# Mutational analysis of a minibinder against CheD

The target was the probable chemoreceptor glutamine deamidase CheD from Planctomycetota.

Target sequence: MHSLANPGTIPVKGQAINVGMGQIATGDRATQFTSVLGSCVAVVLWHPRLSLAAIAHVVLPKSHGQNGQPGKFADTAIPYMLEQLARMGCPKPGLVAKIAGGANMFRVGGPLQIGDDNVATIREILKMAGIPITAEDVGGTHGRKITFTCSTGEMLIEIAGEKAKVI

Starting binder sequence: MSELKKKLKKAVKKFEKNVDITDDLEKLFEEFDKIYDDTDGAMSSSNIEALILLQDLKVAPDASKETILKMINQVLDKLN

Folding the sequences together gives this model.
Amino acid sequence: MHSLANPGTIPVKGQAINVGMGQIATGDRATQFTSVLGSCVAVVLWHPRLSLAAIAHVVLPKSHGQNGQPGKFADTAIPYMLEQLARMGCPKPGLVAKIAGGANMFRVGGPLQIGDDNVATIREILKMAGIPITAEDVGGTHGRKITFTCSTGEMLIEIAGEKAKVI
Amino acid sequence: MSELKKKLKKAVKKFEKNVDITDDLEKLFEEFDKIYDDTDGAMSSSNIEALILLQDLKVAPDASKETILKMINQVLDKLN
Repeated sequence: MHSLANPGTIPVKGQAINVGMGQIATGDRATQFTSVLGSCVAVVLWHPRLSLAAIAHVVLPKSHGQNGQPGKFADTAIPYMLEQLARMGCPKPGLVAKIAGGANMFRVGGPLQIGDDNVATIREILKMAGIPITAEDVGGTHGRKITFTCSTGEMLIEIAGEKAKVI
Repeated sequence: MSELKKKLKKAVKKFEKNVDITDDLEKLFEEFDKIYDDTDGAMSSSNIEALILLQDLKVAPDASKETILKMINQVLDKLN
């Protein structure tokens, strides 16, 4: 059973789905997600037993108004992901999270800490939702390409000039 | 990538003259992102980093003209 279409998803069963800024996608054991991340944060909610997952490419921490692309903001993305997973028969108990991104690639200081702000807000929301973060690769000054495999729960992280790692 | 680099350099010249380049950067990102999708990400790591930098430039908060020019030059430095 395929997920229902929603704004910002590109459901291609059996192939990798590239998840762009503000997009949310869902998947099953046949699905891989890819995303390229700078200050944005990929949030994956994964059910190990069911091999079901949702991913959001979060751009900013708070919506302040809630309409539009629900995946753009951490505070709208996570509730929306939970709703989409529930529609697939995926209960909230048993979900774990993996997050990646939140870099400061331009190395600007002061109030230009979008990456850190995204990470902090996502951690807060996941804690309040009772969803444990079981792996993360956040911060730093380099962009990331991630590939998440729903069947295994593995997130491959590629950073230029570094060995790929799996979390 | 040479066409994207030329277009980005053109946007820099417009920005140096205080012309708003928001639409130029959006179009450039859309073109770059399409190339990434069409090739399934089969581009150099330097070009992937340039794409990610351009993605971040679009969401950067208000900054001085000097700071924005430094950011754009970082994107240019990664494009091959």

All structures and binding outcomes described here were predicted computationally, and none was measured in an experiment.

## Round 1: Asp37Tyr and Gln55Phe

Binder mutations Asp37Tyr in helix 2 and Gln55Phe in helix 3 together greatly reduced predicted binding. Asp37 had hydrogen-bonded to target Asn18, while Gln55 had rested against target Met21 and hydrogen-bonded to the backbone of target Val36. The variant could not be placed reliably. Bulky rings may have disrupted these polar contacts, but the effects of the two mutations could not be separated.

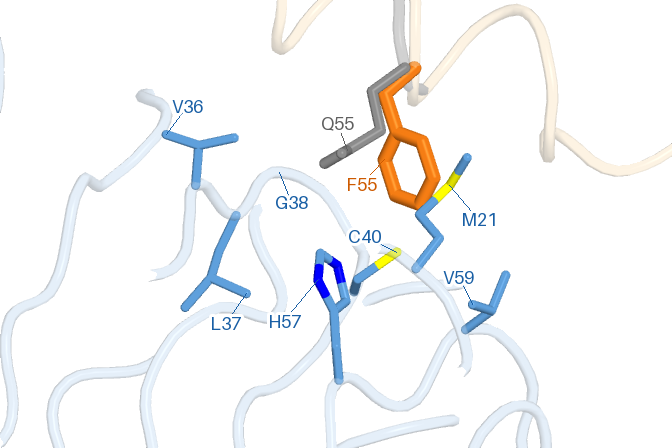
Gln55Phe overlaid on the earlier pose near target Met21 and Val36, with the old side chain gray, the new one orange and target residues blue. Each close-up shows one of several predicted models, with close polar atoms joined by dashes; the text counts only contacts that most of the models share.

## Round 2: Ile52Lys and Gln74Met

Combining Ile52Lys in helix 3 with Gln74Met in helix 4 was predicted to be strongly deleterious. Ile52 had contacted target Val36, Met105 and Gly143, and Gln74 had touched target Phe106. No dependable binding mode emerged. A charged lysine in a largely nonpolar patch was a plausible cause, although Gln74Met may have contributed.

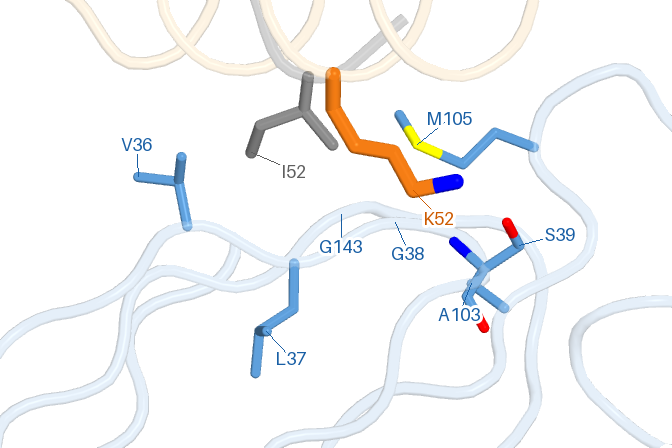
Ile52Lys overlaid on the earlier pose beside target Val36, Met105 and Gly143.

## Round 3: Leu76Ile

Leu76Ile in helix 4 left predicted binding essentially unchanged and was not retained. Neither side chain made a persistent contact with the target, consistent with a conservative exchange outside the interface.

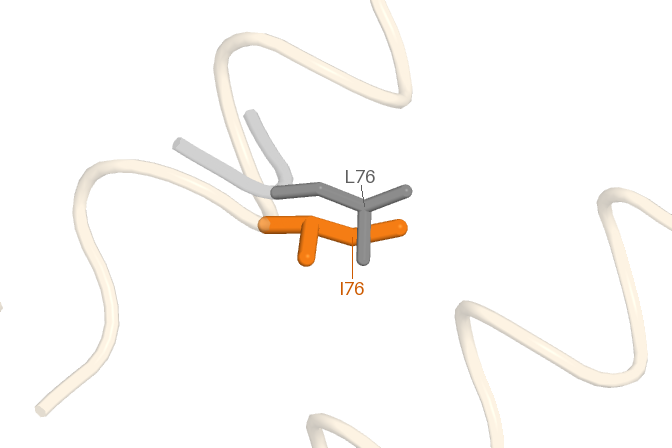
Leu76Ile, with no target residue close enough to draw.

## Round 4: Gln74Phe

With Gln74Phe in helix 4, predicted affinity decreased. Both glutamine and phenylalanine lay against target Phe106, so the contacts did not explain the loss. Offering this aromatic residue an aromatic partner brought no advantage over the polar amide.

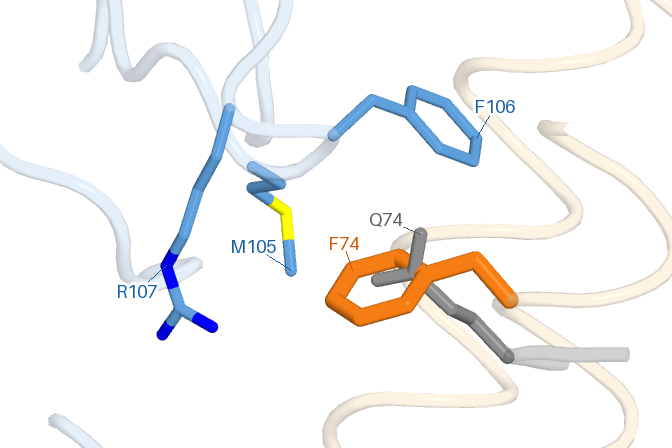
Gln74Phe near target Met105, Phe106 and Arg107.

## Round 5: Ala11Ser

Ala11Ser in helix 1 was predicted to be neutral and was set aside. The position had no stable target contact before or after, so the added hydroxyl probably had little bearing on the interface.

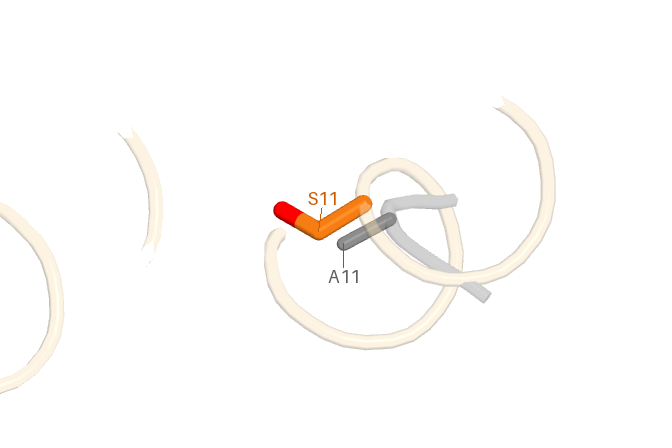
Ala11Ser, with no target residue nearby.

## Round 6: Leu53Phe

Predicted binding was about the same after Leu53Phe in helix 3. Leucine had contacted target Met105 and Phe106, whereas phenylalanine kept only the latter. Elsewhere, binder Tyr36 and the Gly41 backbone engaged target Lys145, and binder Leu51 reached target Val36. These gains may have offset the lost contact. The starting design remained the current lead.

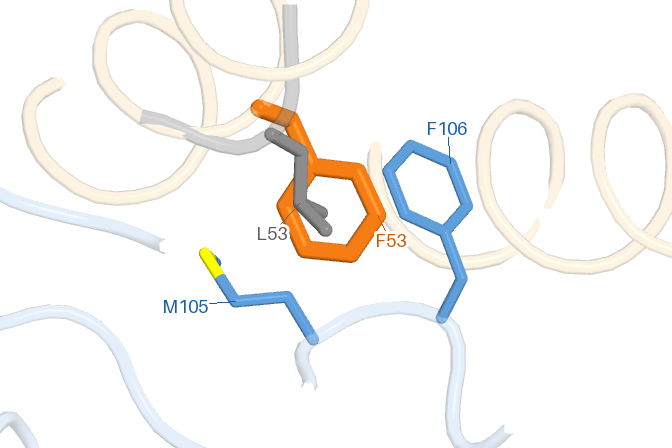
Leu53Phe beside target Met105 and Phe106.

## Round 7: Asp56Pro

Asp56Pro in helix 3 caused a large decrease in predicted affinity. Asp56 had nestled against target Gly38, Ser39 and Phe106, hydrogen-bonding to both the backbone and side chain of that serine. The variant had no well-defined placement. Proline cannot reproduce those bonds and tends to distort helices, and either effect could account for the loss.

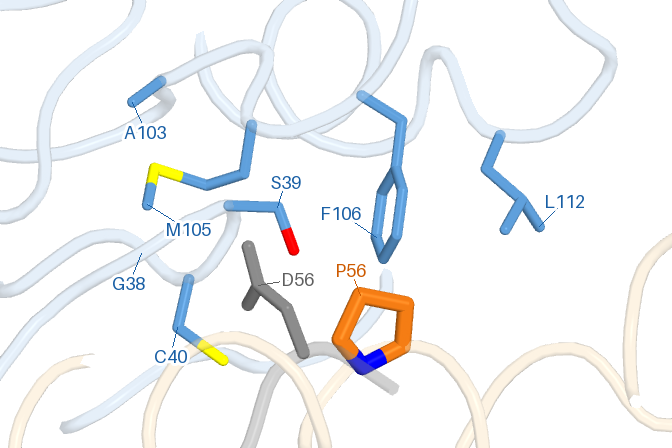
Asp56Pro near target Gly38, Ser39 and Phe106.

## Round 8: Phe29His

Phe29His in helix 2 improved predicted binding, and the variant became the current lead. Phenylalanine had packed against target Met21, which the smaller, more polar histidine only grazed. Binder Lys58 also lost its contact with that methionine. The contacts therefore offered no clear reason for the gain.

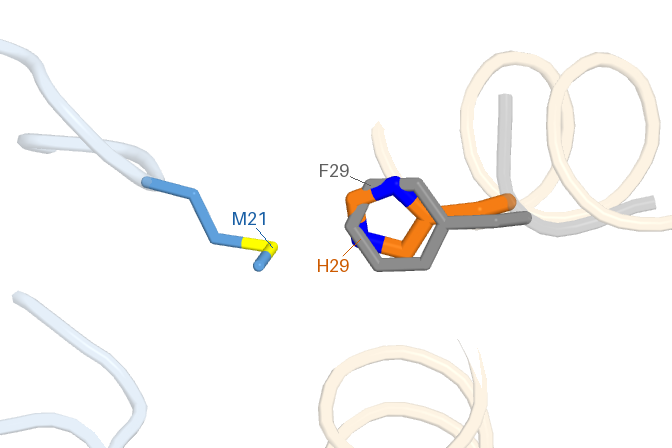
Phe29His beside target Met21.

## Round 9: Asp40Gly and Val59Ile

Asp40Gly in a loop and Val59Ile in helix 3 were jointly predicted to be beneficial, and both were carried forward. Binder position 40 made no lasting target contact in either form, while binder Ile59 touched the target's own Val59, as its predecessor had. The extra carbon may have improved nonpolar packing, or glycine may have relaxed the loop, but neither mutation was tested alone.

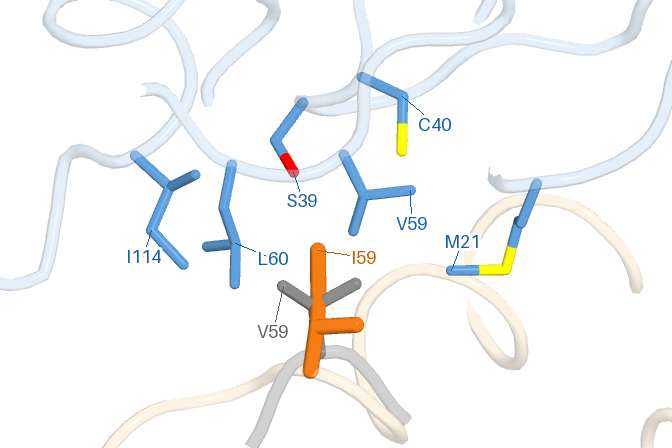
Binder Val59Ile near target Met21, Val59 and Ile114.

## Round 10: Asp56Asn

Asp56Asn in helix 3 sharply reduced predicted binding relative to the current lead. Asparagine preserved both hydrogen bonds to target Ser39 and the contact with target Phe106, but no longer touched target Gly38. Binder Gln55 also lost its bond to the target Val36 backbone, and binder Leu57 lost contact with target Phe106. Because the two side chains are similar in size, this suggested that the site favored the charged carboxylate itself, which is generally a stronger hydrogen-bond acceptor than an amide.

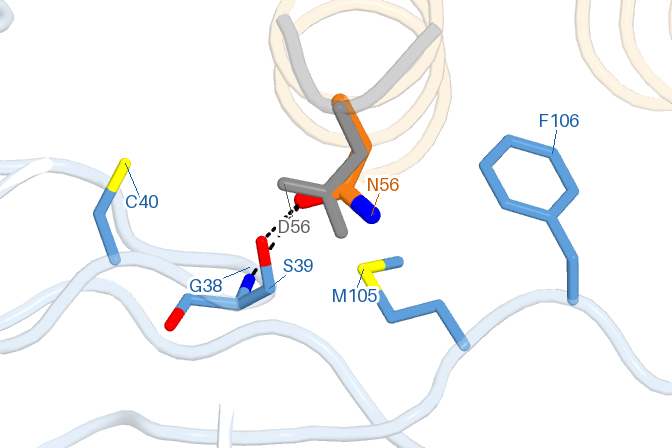
Asp56Asn beside target Gly38, Ser39 and Phe106.

## Round 11: Glu49Val and Pro61Met

With Glu49Val in helix 3 and Pro61Met in a loop, predicted affinity increased, and both entered the current lead. Glu49 had leaned on target Ala160, whereas valine only brushed target Met105 and Ala160. Pro61 had contacted target Leu112, but methionine found no steady partner. Binder Ile59 gained a contact with target Met21. That packing, or the removal of a charge near nonpolar residues, may have helped, although neither mutation could be credited individually.

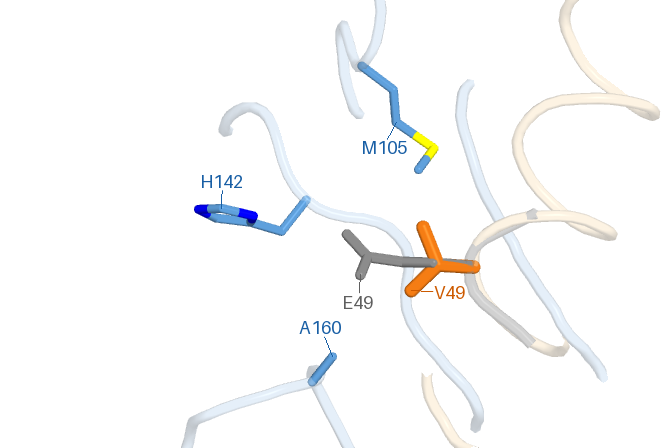
Glu49Val near target Met105, His142 and Ala160.

## Round 12: Leu53Phe

Leu53Phe, now made in the updated lead, was predicted to be strongly deleterious. Both side chains contacted target Met105 and Phe106. Binder Asp33 and Tyr36 gained hydrogen bonds to target Asn18 and Thr34, respectively, while binder Asp37 lost its bond to target Asn18 and binder Ile59 parted from target Ile114. The larger ring may have shifted the binder's seating. Since the same mutation was neutral in round 6, its effect appeared to depend on the surrounding sequence.

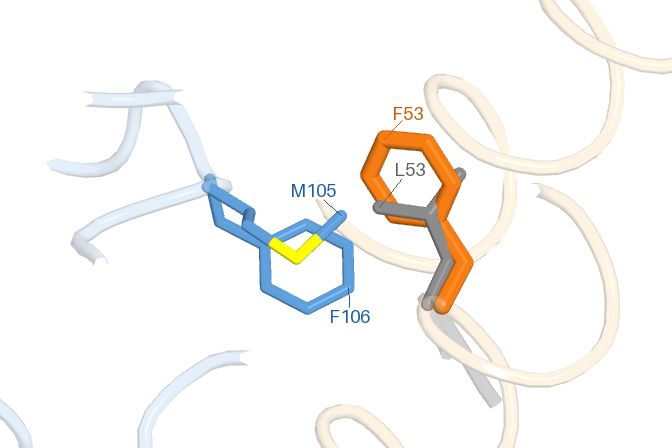
Leu53Phe with target Met105 and Phe106.

## Round 13: Gly41Leu and Asp56Asn

Pairing the loop mutation Gly41Leu with Asp56Asn greatly decreased predicted affinity. Gly41 had lightly touched target Lys145, and Asp56 had bonded to target Ser39, but the variant gave no trustworthy complex. Asp56Asn alone had been damaging in round 10 and may have sufficed here, leaving the effect of Gly41Leu unresolved.

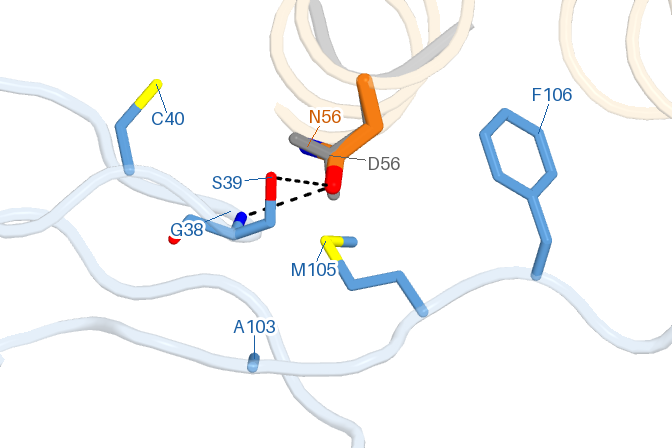
Asp56Asn near target Gly38, Ser39, Cys40 and Phe106.

## Round 14: Ile52Ala

Predicted binding was improved by Ile52Ala in helix 3, which joined the current lead. Isoleucine had contacted target Val36, Leu37, Met105 and Gly143, of which alanine retained only Met105. Meanwhile, binder Asp33 hydrogen-bonded to target Asn18, and binder Tyr36 both packed against and hydrogen-bonded to target Thr34. The smaller side chain may have let the binder settle more comfortably. The new bonds were unlikely to be the whole explanation, because they had also appeared in round 12.

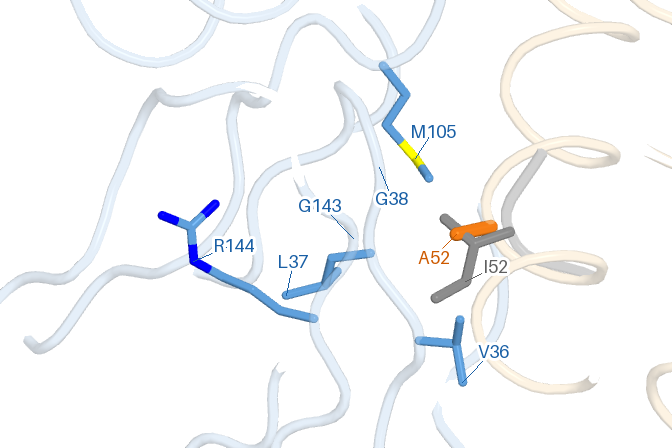
Ile52Ala near target Val36, Leu37, Met105 and Gly143.

## Round 15: Ala52Leu

Ala52Leu produced a large reduction in predicted binding. Leucine kept the contact with target Met105 and restored those with target Val36, Leu37 and Gly143. However, binder Asp33 lost its bond to target Asn18, and binder Tyr36 lost both its packing against that asparagine and its bond to target Thr34. Together with round 14, this suggested that bulk here added local contacts at the expense of the fit along helix 2.

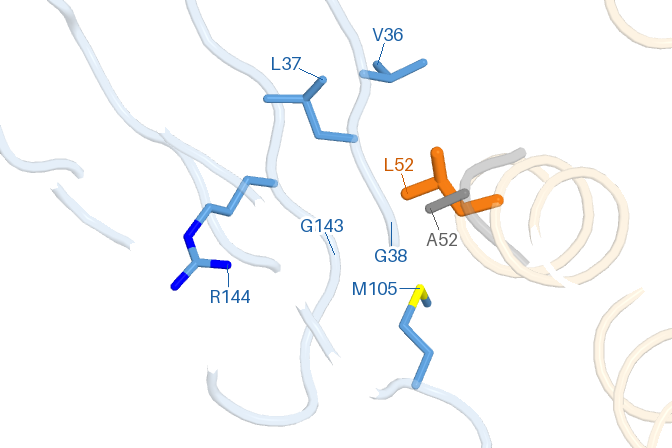
Ala52Leu beside target Val36, Leu37, Met105 and Gly143.

## Round 16: Asp56Leu

Asp56Leu in helix 3 was predicted to be highly deleterious, and the current lead stood. Leucine has no polar group to replace the aspartate's hydrogen bonds to target Ser39, and no reliable bound arrangement was found. As with proline and asparagine, loss of the carboxylate was the likely cause.

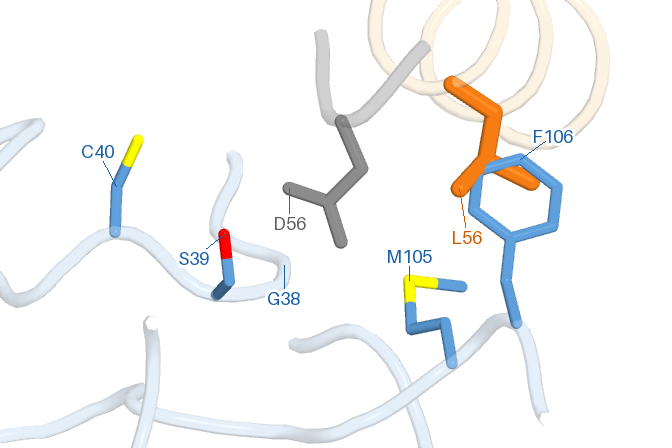
Asp56Leu overlaid on the earlier pose near target Gly38, Ser39 and Phe106.

## Final design and target preferences

The best design came from round 14 and carried Phe29His, Asp40Gly, Glu49Val, Ile52Ala, Val59Ile and Pro61Met. Its predicted binding was greatly improved over the start, and its interface was modelled with confidence.

Final binder sequence: MSELKKKLKKAVKKFEKNVDITDDLEKLHEEFDKIYDDTGGAMSSSNIVALALLQDLKIAMDASKETILKMINQVLDKLN

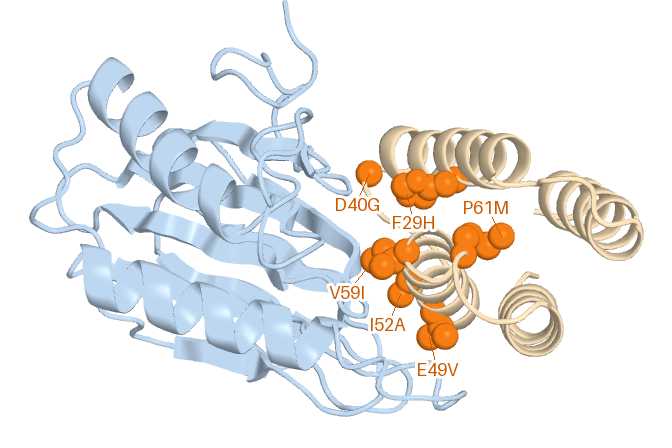
The final complex, with the target pale blue, the binder pale orange and side chains that differ from the start shown as orange spheres.

The predictions favored an interface centered on binder helix 3, with aspartate at position 56 bonding to target Ser39 and a small alanine at 52 facing target Met105. Leucine was the safer choice at 53, joining binder Leu57, Met71 and Gln74 around target Phe106. Binder Gln55 supplied an amide for the target Val36 backbone, and binder Ile59 provided aliphatic packing against target Met21 and Val59, although neither position was varied alone. On helix 2, histidine was preferred to phenylalanine at 29, while Asp33, Tyr36 and Asp37 offered hydrogen-bonding groups to target Asn18 and Thr34.

The predictions disfavored every tested replacement of binder Asp56, bulky side chains at 52, phenylalanine at 74 and, in the later background, phenylalanine at 53. Overall, they favored preserving polar contacts and allowing room for the helices to fit over enlarging side chains to gain more contacts.